Designing a minibinder against a Bacteroidota general stress protein

A serine at the start of a helix sat in the middle of the site on our target, a general stress protein from Bacteroidota. Charged residues lay farther along that helix, and a nearby loop offered a histidine and a phenylalanine.

The target sequence, possibly one domain of the protein, was: MNWKKLSTMEDLQSAIEESHQTPVGLFKHSTRCSISATAKDRLERNWSKIDGKISPYYLDLIAHRDISNAIQDTFGITHESPQFILLKNGKAVYHESHFGIQVSEIAEQI

The starting binder, 68 residues long, was: MTYEEFMKELVRLDSYQEEAETFEEKKRYSEEQKRILKEMAKRGLISEELLNEFLSLFEKNLEYIKNQ

In silico complex, binder last:
Amino acid sequence: MNWKKLSTMEDLQSAIEESHQTPVGLFKHSTRCSISATAKDRLERNWSKIDGKISPYYLDLIAHRDISNAIQDTFGITHESPQFILLKNGKAVYHESHFGIQVSEIAEQI
Amino acid sequence: MTYEEFMKELVRLDSYQEEAETFEEKKRYSEEQKRILKEMAKRGLISEELLNEFLSLFEKNLEYIKNQ
């Protein structure tokens, strides 16, 4: 699994634009937290089930609070850590948090 | 305690872990999370298989943090 990084506001805009061609997954996580690390590992282990169907982006919440705020403001989704948000055609069509983040549920949204 | 109440506590401890300044503080919060996970398994709220997966992943994360 190859994560694309959200490191700038331009990266977020590019991910939103890409969602008009391919569903985009935004994964917000904290690299220093047990639940967040667990969610990331479970996504990575199971990602082969949806590989090529969703373009996966990750956001380091410790490093990029501004991008996290922009996601909340843009899509009206209250921030959680960890959180997965699925974009289609520039819109958030699904989101889930914590241990609720499961590839099987994400696959149902495609 | 319900599954949801246990989950809120785990999330709260994750936030404390993020804000903690030292590895020893972060470790203490993670150990409390492990204790909660074990209690959930005793009550049948999560399976033993799921418990073992979480414990393993939590330990991997602590080793990652320690080596930063």

The structures and binding changes were computed rather than measured, and reflect how a predictive model judged each variant's interface.

At the outset, binder helix 1 ran past target F99 and H98 and brought its D14 to the backbone of that serine, S34. Helix 2 also hydrogen-bonded to S34, while helix 3 followed the target helix out to R45. Each candidate was made from the best design so far and compared with it.

The first candidate, L50F+K60R, was predicted to impair binding. In binder helix 3, L50 had only grazed target R42, and K60 had lacked a steady partner. The variant could not be placed reliably on the target, so contacts did not explain the loss.

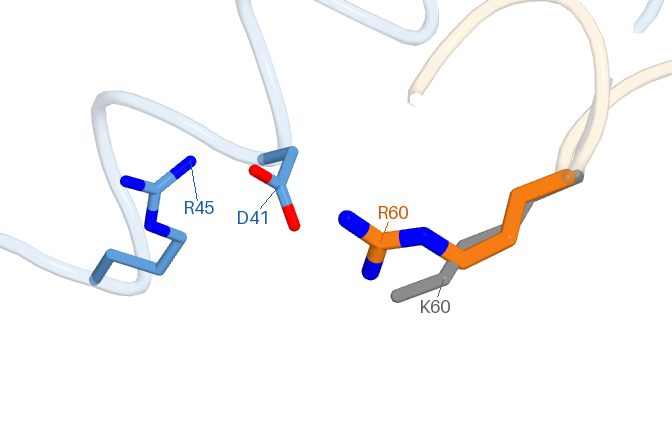
K60R is shown near target D41 and R45, with the old side chain gray, the new one orange and target residues blue. The close-ups each come from a single predicted structure, whose polar contacts are dashed; the text goes by what most predictions agree on, which may be fewer bonds.

With E18S+E53V, predicted binding was weaker. Binder E18, in helix 1, had rested against target C33, and E53, in helix 3, had formed a salt bridge with target R45. No dependable complex emerged, so losing either glutamate could have been responsible.

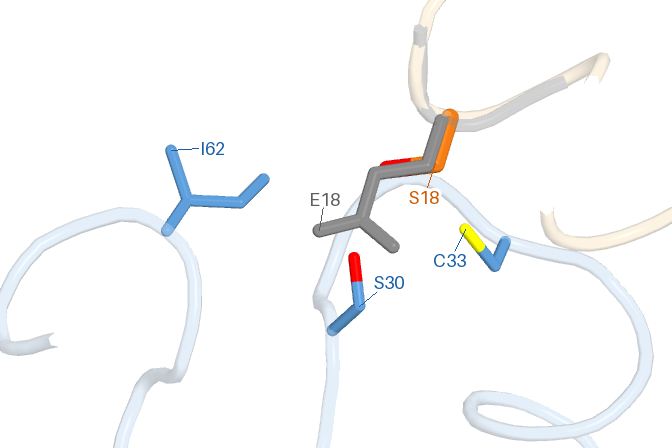
E18S is shown near target S30, C33 and I62, with the variant laid onto the earlier design's pose.

N61H, in helix 3, was predicted to be neutral and was not kept. The asparagine had met target A37, and the larger histidine also reached R32, C33 and S34. Meanwhile, binder S30 lost its hydrogen bond to target S34, perhaps offsetting the broader contact.

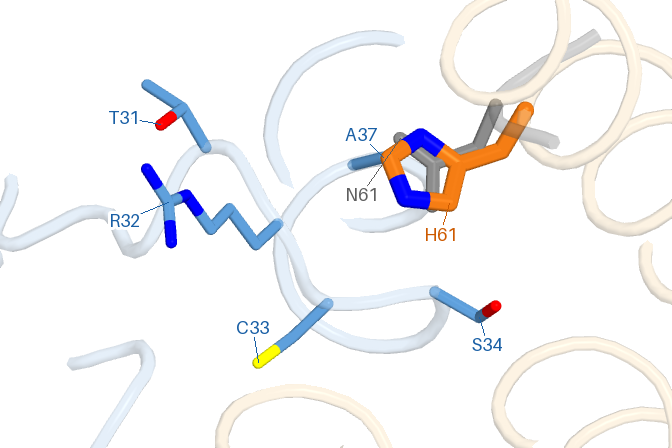
N61H is shown with target T31, R32, C33, S34 and A37.

F54L was predicted to improve binding and was carried forward. In helix 3, the phenylalanine had lain against target T38, R42 and F99. Leucine kept T38 and F99, and binder F58 now reached T38 too. A smaller hydrophobic side chain may have let the helix settle more comfortably.

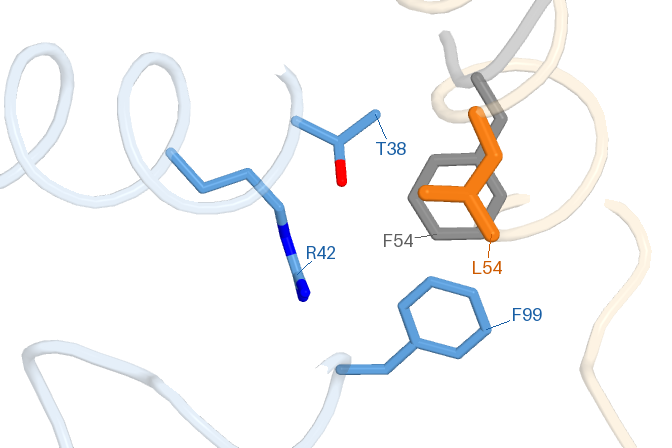
F54L is shown with target T38, R42 and F99.

Predicted binding was stronger with S30I, in binder helix 2, which joined F54L. The serine's hydrogen bond to target S34 gave way to a glancing contact. Around it, binder Q17 switched its hydrogen bond from S34 to the target R32 backbone, N61 gained one to S34, and V11 and L54 drew away from target H98 and T38, respectively. The benefit may have come from this rearrangement, since the isoleucine itself touched so little.

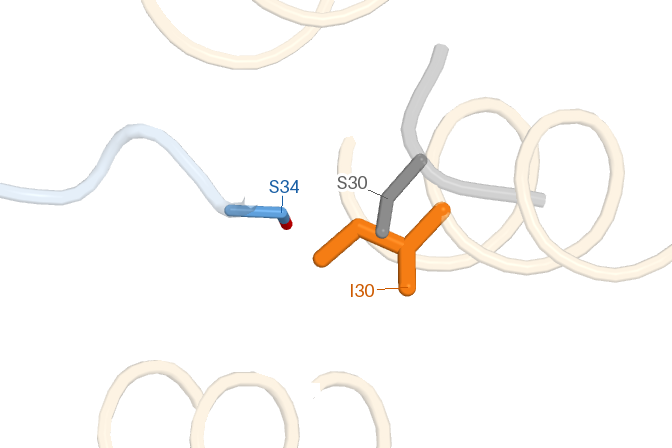
Binder S30I is shown beside target S34.

E18Y+Q33Y was expected to be a much weaker binder. Binder E18 had contacted target C33, and Q33, in helix 2, had brushed target S34. Bulky rings might have crowded this spot, but without a trustworthy placement that remained a guess.

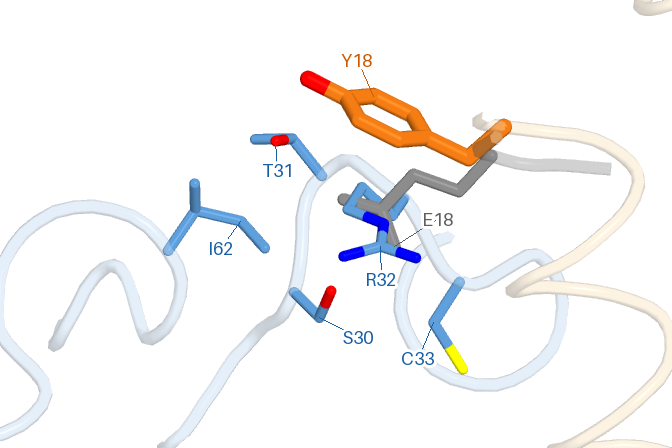
E18Y is shown with target S30, T31, R32, C33 and I62.

L57F+K60F, both in helix 3, was predicted to be strongly deleterious. Binder K60 had by now formed a salt bridge with target D41, despite the like charge of R45 nearby, and phenylalanine made no lasting contact in its place. Binder F57 kept target T38 and D41 but exchanged R42 for A37, while D14 lost its hold on target I35. Either the missing charge or the added bulk could have been costly.

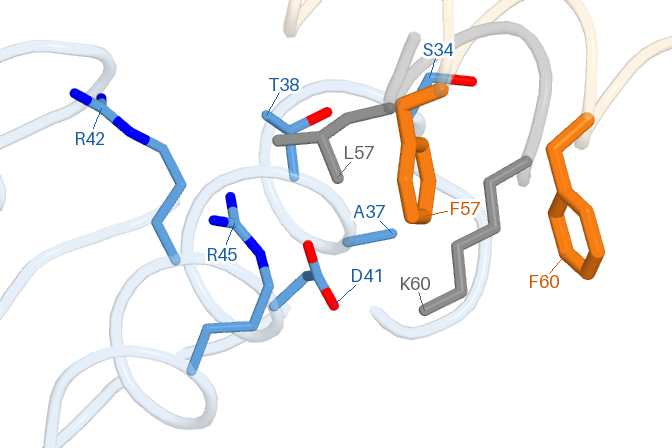
L57F+K60F is shown with target S34, A37, T38, D41, R42 and R45.

Q17D, in helix 1, left predicted binding essentially unchanged and was set aside. The shorter aspartate gave up the hydrogen bond to the target R32 backbone and only skimmed R32, C33 and S34, while binder V11 regained target H98. That hydrogen bond appeared dispensable here.

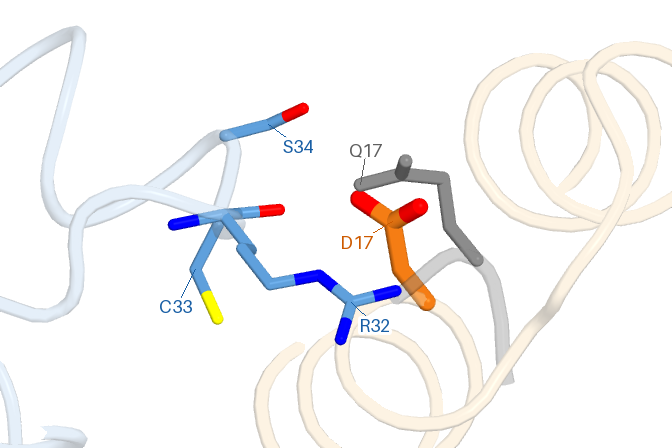
Q17D is shown with target R32, C33 and S34.

For E53Q, predicted binding was sharply reduced. In the best design so far, binder E53 both leaned on target R42 and formed a salt bridge with it. Glutamine, nearly the same size but uncharged, kept the contact and lost the bridge. This clean comparison suggested that the negative charge was what mattered.

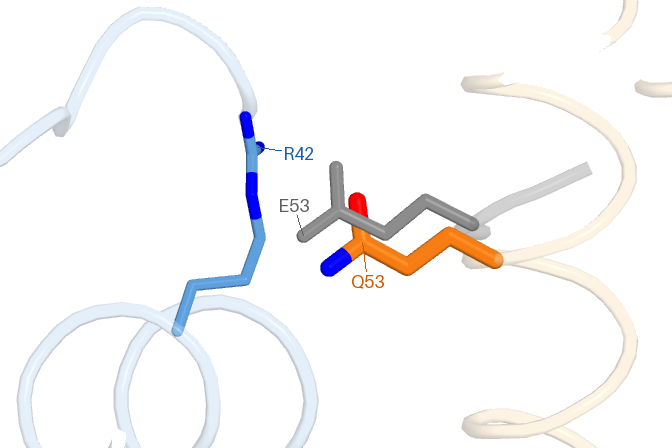
E53Q is shown beside target R42.

Q17S was predicted to be neutral, so glutamine stayed. Serine lost the hydrogen bond to the target R32 backbone and found no stable replacement, again implying that this design depended little on that bond.

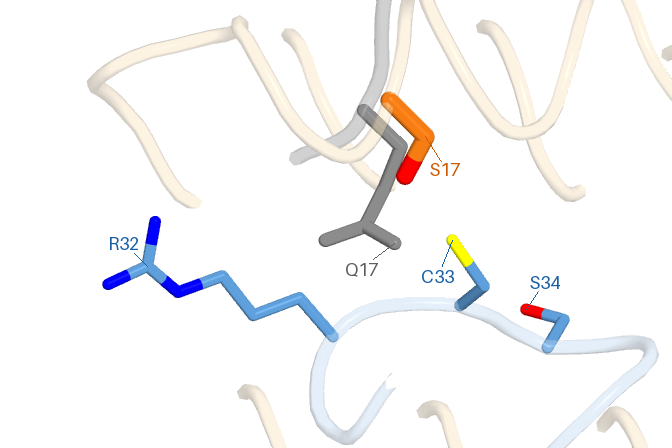
Q17S is shown with target R32, C33 and S34.

M7L+L57Y was predicted to impair binding severely. In helix 1, leucine preserved the methionine's contacts with target H98 and F99. Binder Y57 added hydrogen bonds to target D41 and S34, and Y3 and L54 gained contacts, yet D14 lost its bonds to the backbone of target S34 and I35. Both candidates with a ring at position 57 had thus disturbed D14, hinting that bulk there shifted the binder, although neither tested it alone.

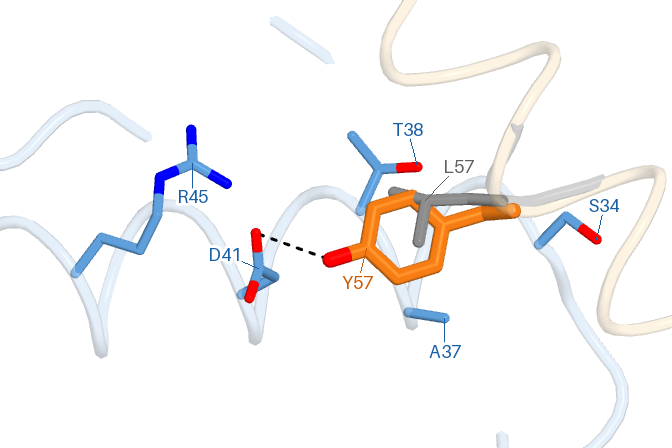
L57Y is shown with target S34, A37, T38, D41 and R45, with the old binder laid onto the new pose.

Predicted binding was far weaker for E18L+F58K. Binder E18 had lain against target C33, and F58, in helix 3, against target S34. The variant's position on the target was uncertain. Putting a charge in place of a packed ring could have been expensive, as could removing the glutamate.

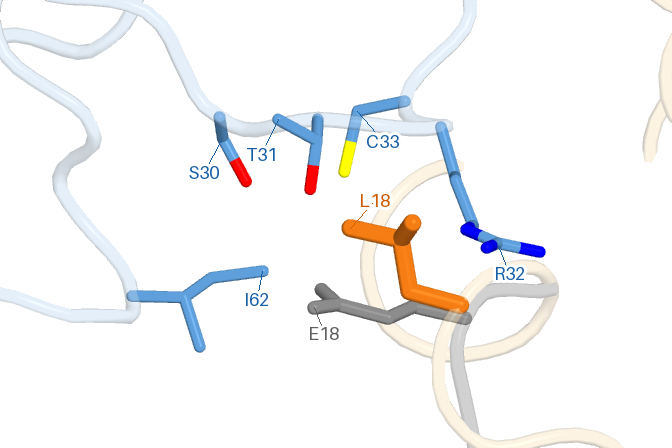
E18L is shown with target S30, T31, R32, C33 and I62, with the variant laid onto the earlier design's pose.

With V11I, in helix 1, predicted binding was about the same, and valine was retained. It had lightly touched target I35 and H98, whereas isoleucine sat more firmly against H98. A little extra hydrophobic contact seemed to offer no advantage.

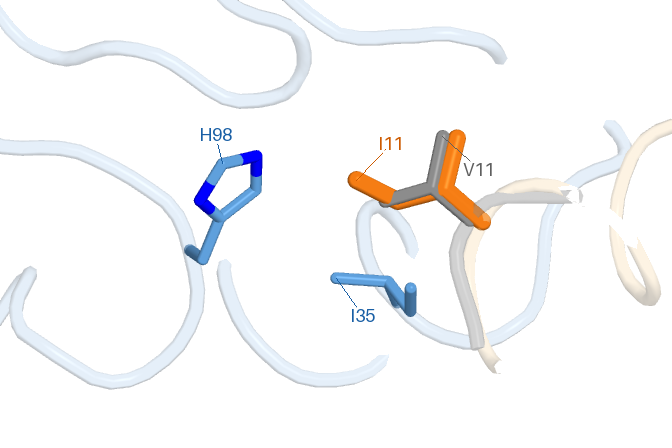
V11I is shown with target I35 and H98.

Q17M was predicted to be neutral and was not adopted. Methionine traded the hydrogen bond to the target R32 backbone for contact with S34, and binder Q33 gained a hydrogen bond to that serine. Acidic, small polar and hydrophobic residues had now all been tolerated at position 17.

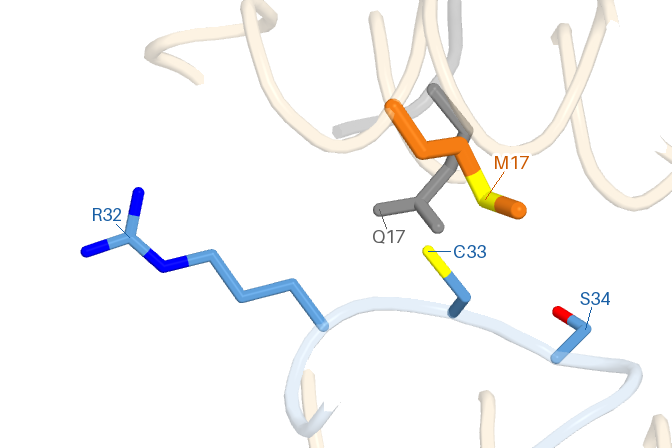
Q17M is shown with target R32, C33 and S34.

Y3F+Q33Y was expected to be a far weaker binder. Binder Y3, in helix 1, and Q33 had made only faint contact with target F99 and S34, respectively, and the new complex could not be modelled with confidence. Q33Y had now appeared in two large predicted losses, which made it a suspect, though it was never isolated.

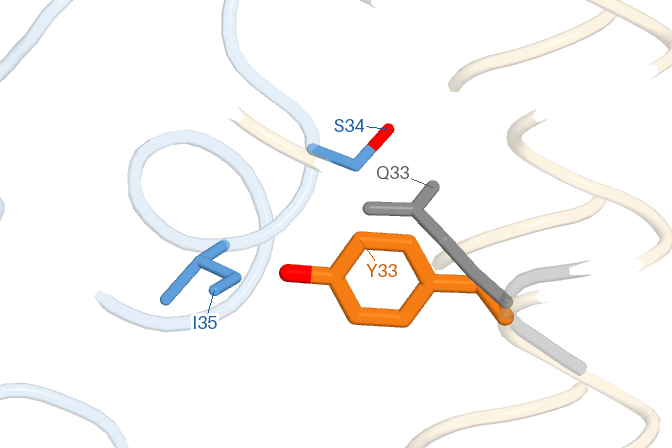
Q33Y is shown with target S34 and I35.

K26M+N61H was predicted to be strongly beneficial, and both mutations were carried forward. In helix 2, K26 had had no regular target partner, and methionine just reached target R32. Binder N61 had hydrogen-bonded to target S34 and touched A37; histidine instead bonded to the R32 backbone and spread across R32, C33, S34 and A37. Binder Q17 also rearranged its hydrogen bonds around target R32 and S34. Because N61H alone had looked neutral earlier, the gain may have needed M26, the intervening F54L and S30I, or some combination.

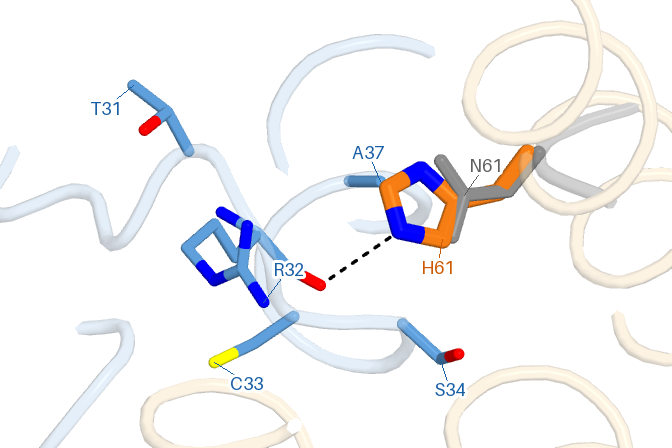
N61H is shown with target T31, R32, C33, S34 and A37.

V11K+Q17I greatly reduced predicted binding. Binder K11 kept the contact with target H98 and added a salt bridge to E80. Isoleucine, however, merely rested on target R32, where Q17 had hydrogen-bonded to both R32 and S34. Binder D14 also lost its bond to the target I35 backbone, and E18 a salt bridge to target R65. Position 17 may have become less forgiving in this design, or a branched side chain may have fitted worse than the earlier replacements.

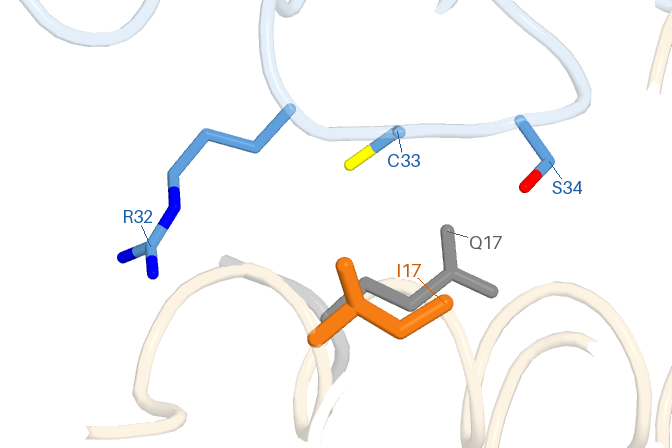
Q17I is shown with target R32, C33 and S34.

V11K+L50E was expected to be a stronger binder and became the best design so far. Binder K11 again paired with target E80 while staying against H98, and E50 turned the leucine's marginal contact with target R42 into a salt bridge. Binder F58 gained target F99, while E53 and L57 ceased to press against R42. Matching charges plausibly helped, though the credit could not be divided. The result also pointed toward Q17I as the previous candidate's problem.

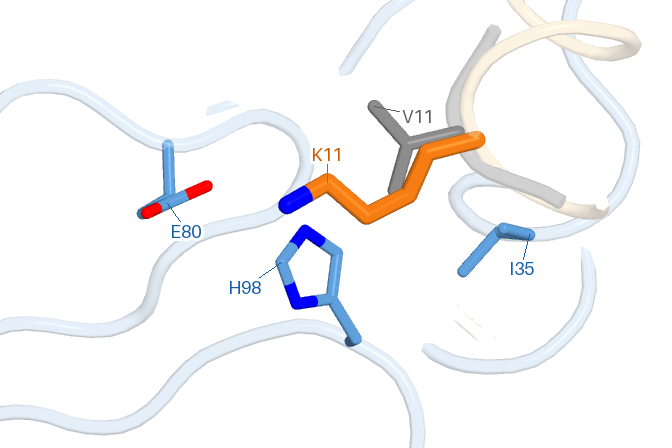
V11K is shown with target I35, E80 and H98.

L10V, in helix 1, left predicted binding about unchanged and was not kept. The shorter valine contacted target I35 instead of F99, and binder K11 lost its salt bridge with target E80. That bridge was apparently dispensable, or else the new contact compensated.

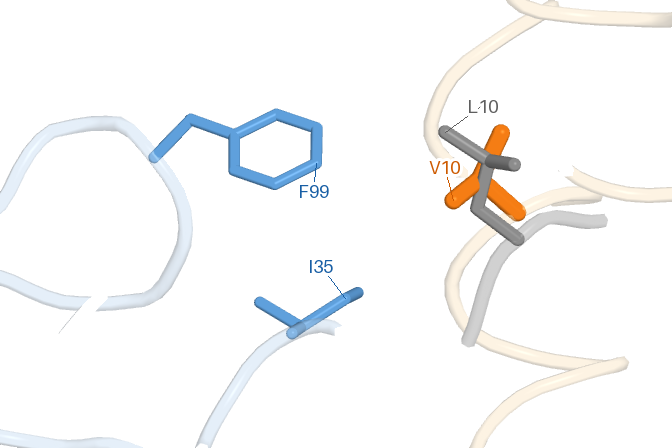
L10V is shown with target I35 and F99.

The best design overall therefore carried V11K+K26M+S30I+L50E+F54L+N61H. It had a confidently modelled interface, and its predicted binding was far stronger than that of the starting design.

Its sequence was: MTYEEFMKELKRLDSYQEEAETFEEMKRYIEEQKRILKEMAKRGLISEEELNELLSLFEKHLEYIKNQ

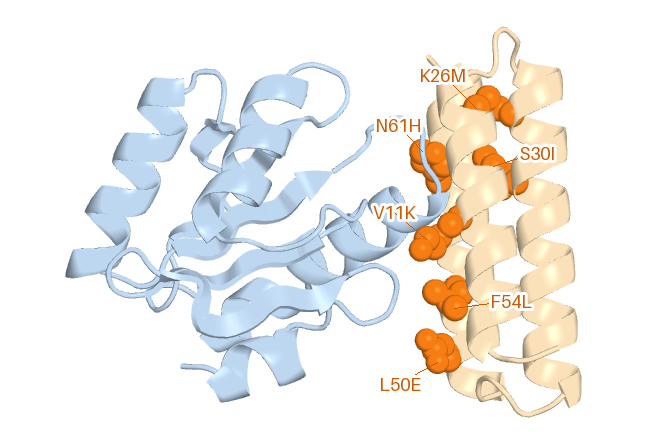
The whole final complex is shown with the target pale blue, the binder pale orange and side chains that differ from the start as orange spheres.

So what did this target want from a binder? Around target R32 to I35, the predictions favored a close polar fit: binder D14 bonding to the backbone at the start of the helix, Q17, E18 and Q33 supplying nearby hydrogen bonds, and histidine at 61, in the company of M26 and I30. At target H98 and F99, they favored a hydrophobic face built from binder M7, L10, L37, L54 and F58, with leucine preferred to phenylalanine at 54. At the charged edges they favored opposite charges: binder E50 and E53 facing target R42, E53 also reaching R45, K60 facing D41 and K11 facing E80. The evidence was clearest for E53.

The predictions argued against neutralizing binder E53 or dislodging D14. Less certainly, since the mutations came in pairs, they disfavored aromatic rings at 33 and 57, isoleucine at 17, and replacing E18, F58 or K60. Extra contacts alone were no guarantee of stronger predicted binding.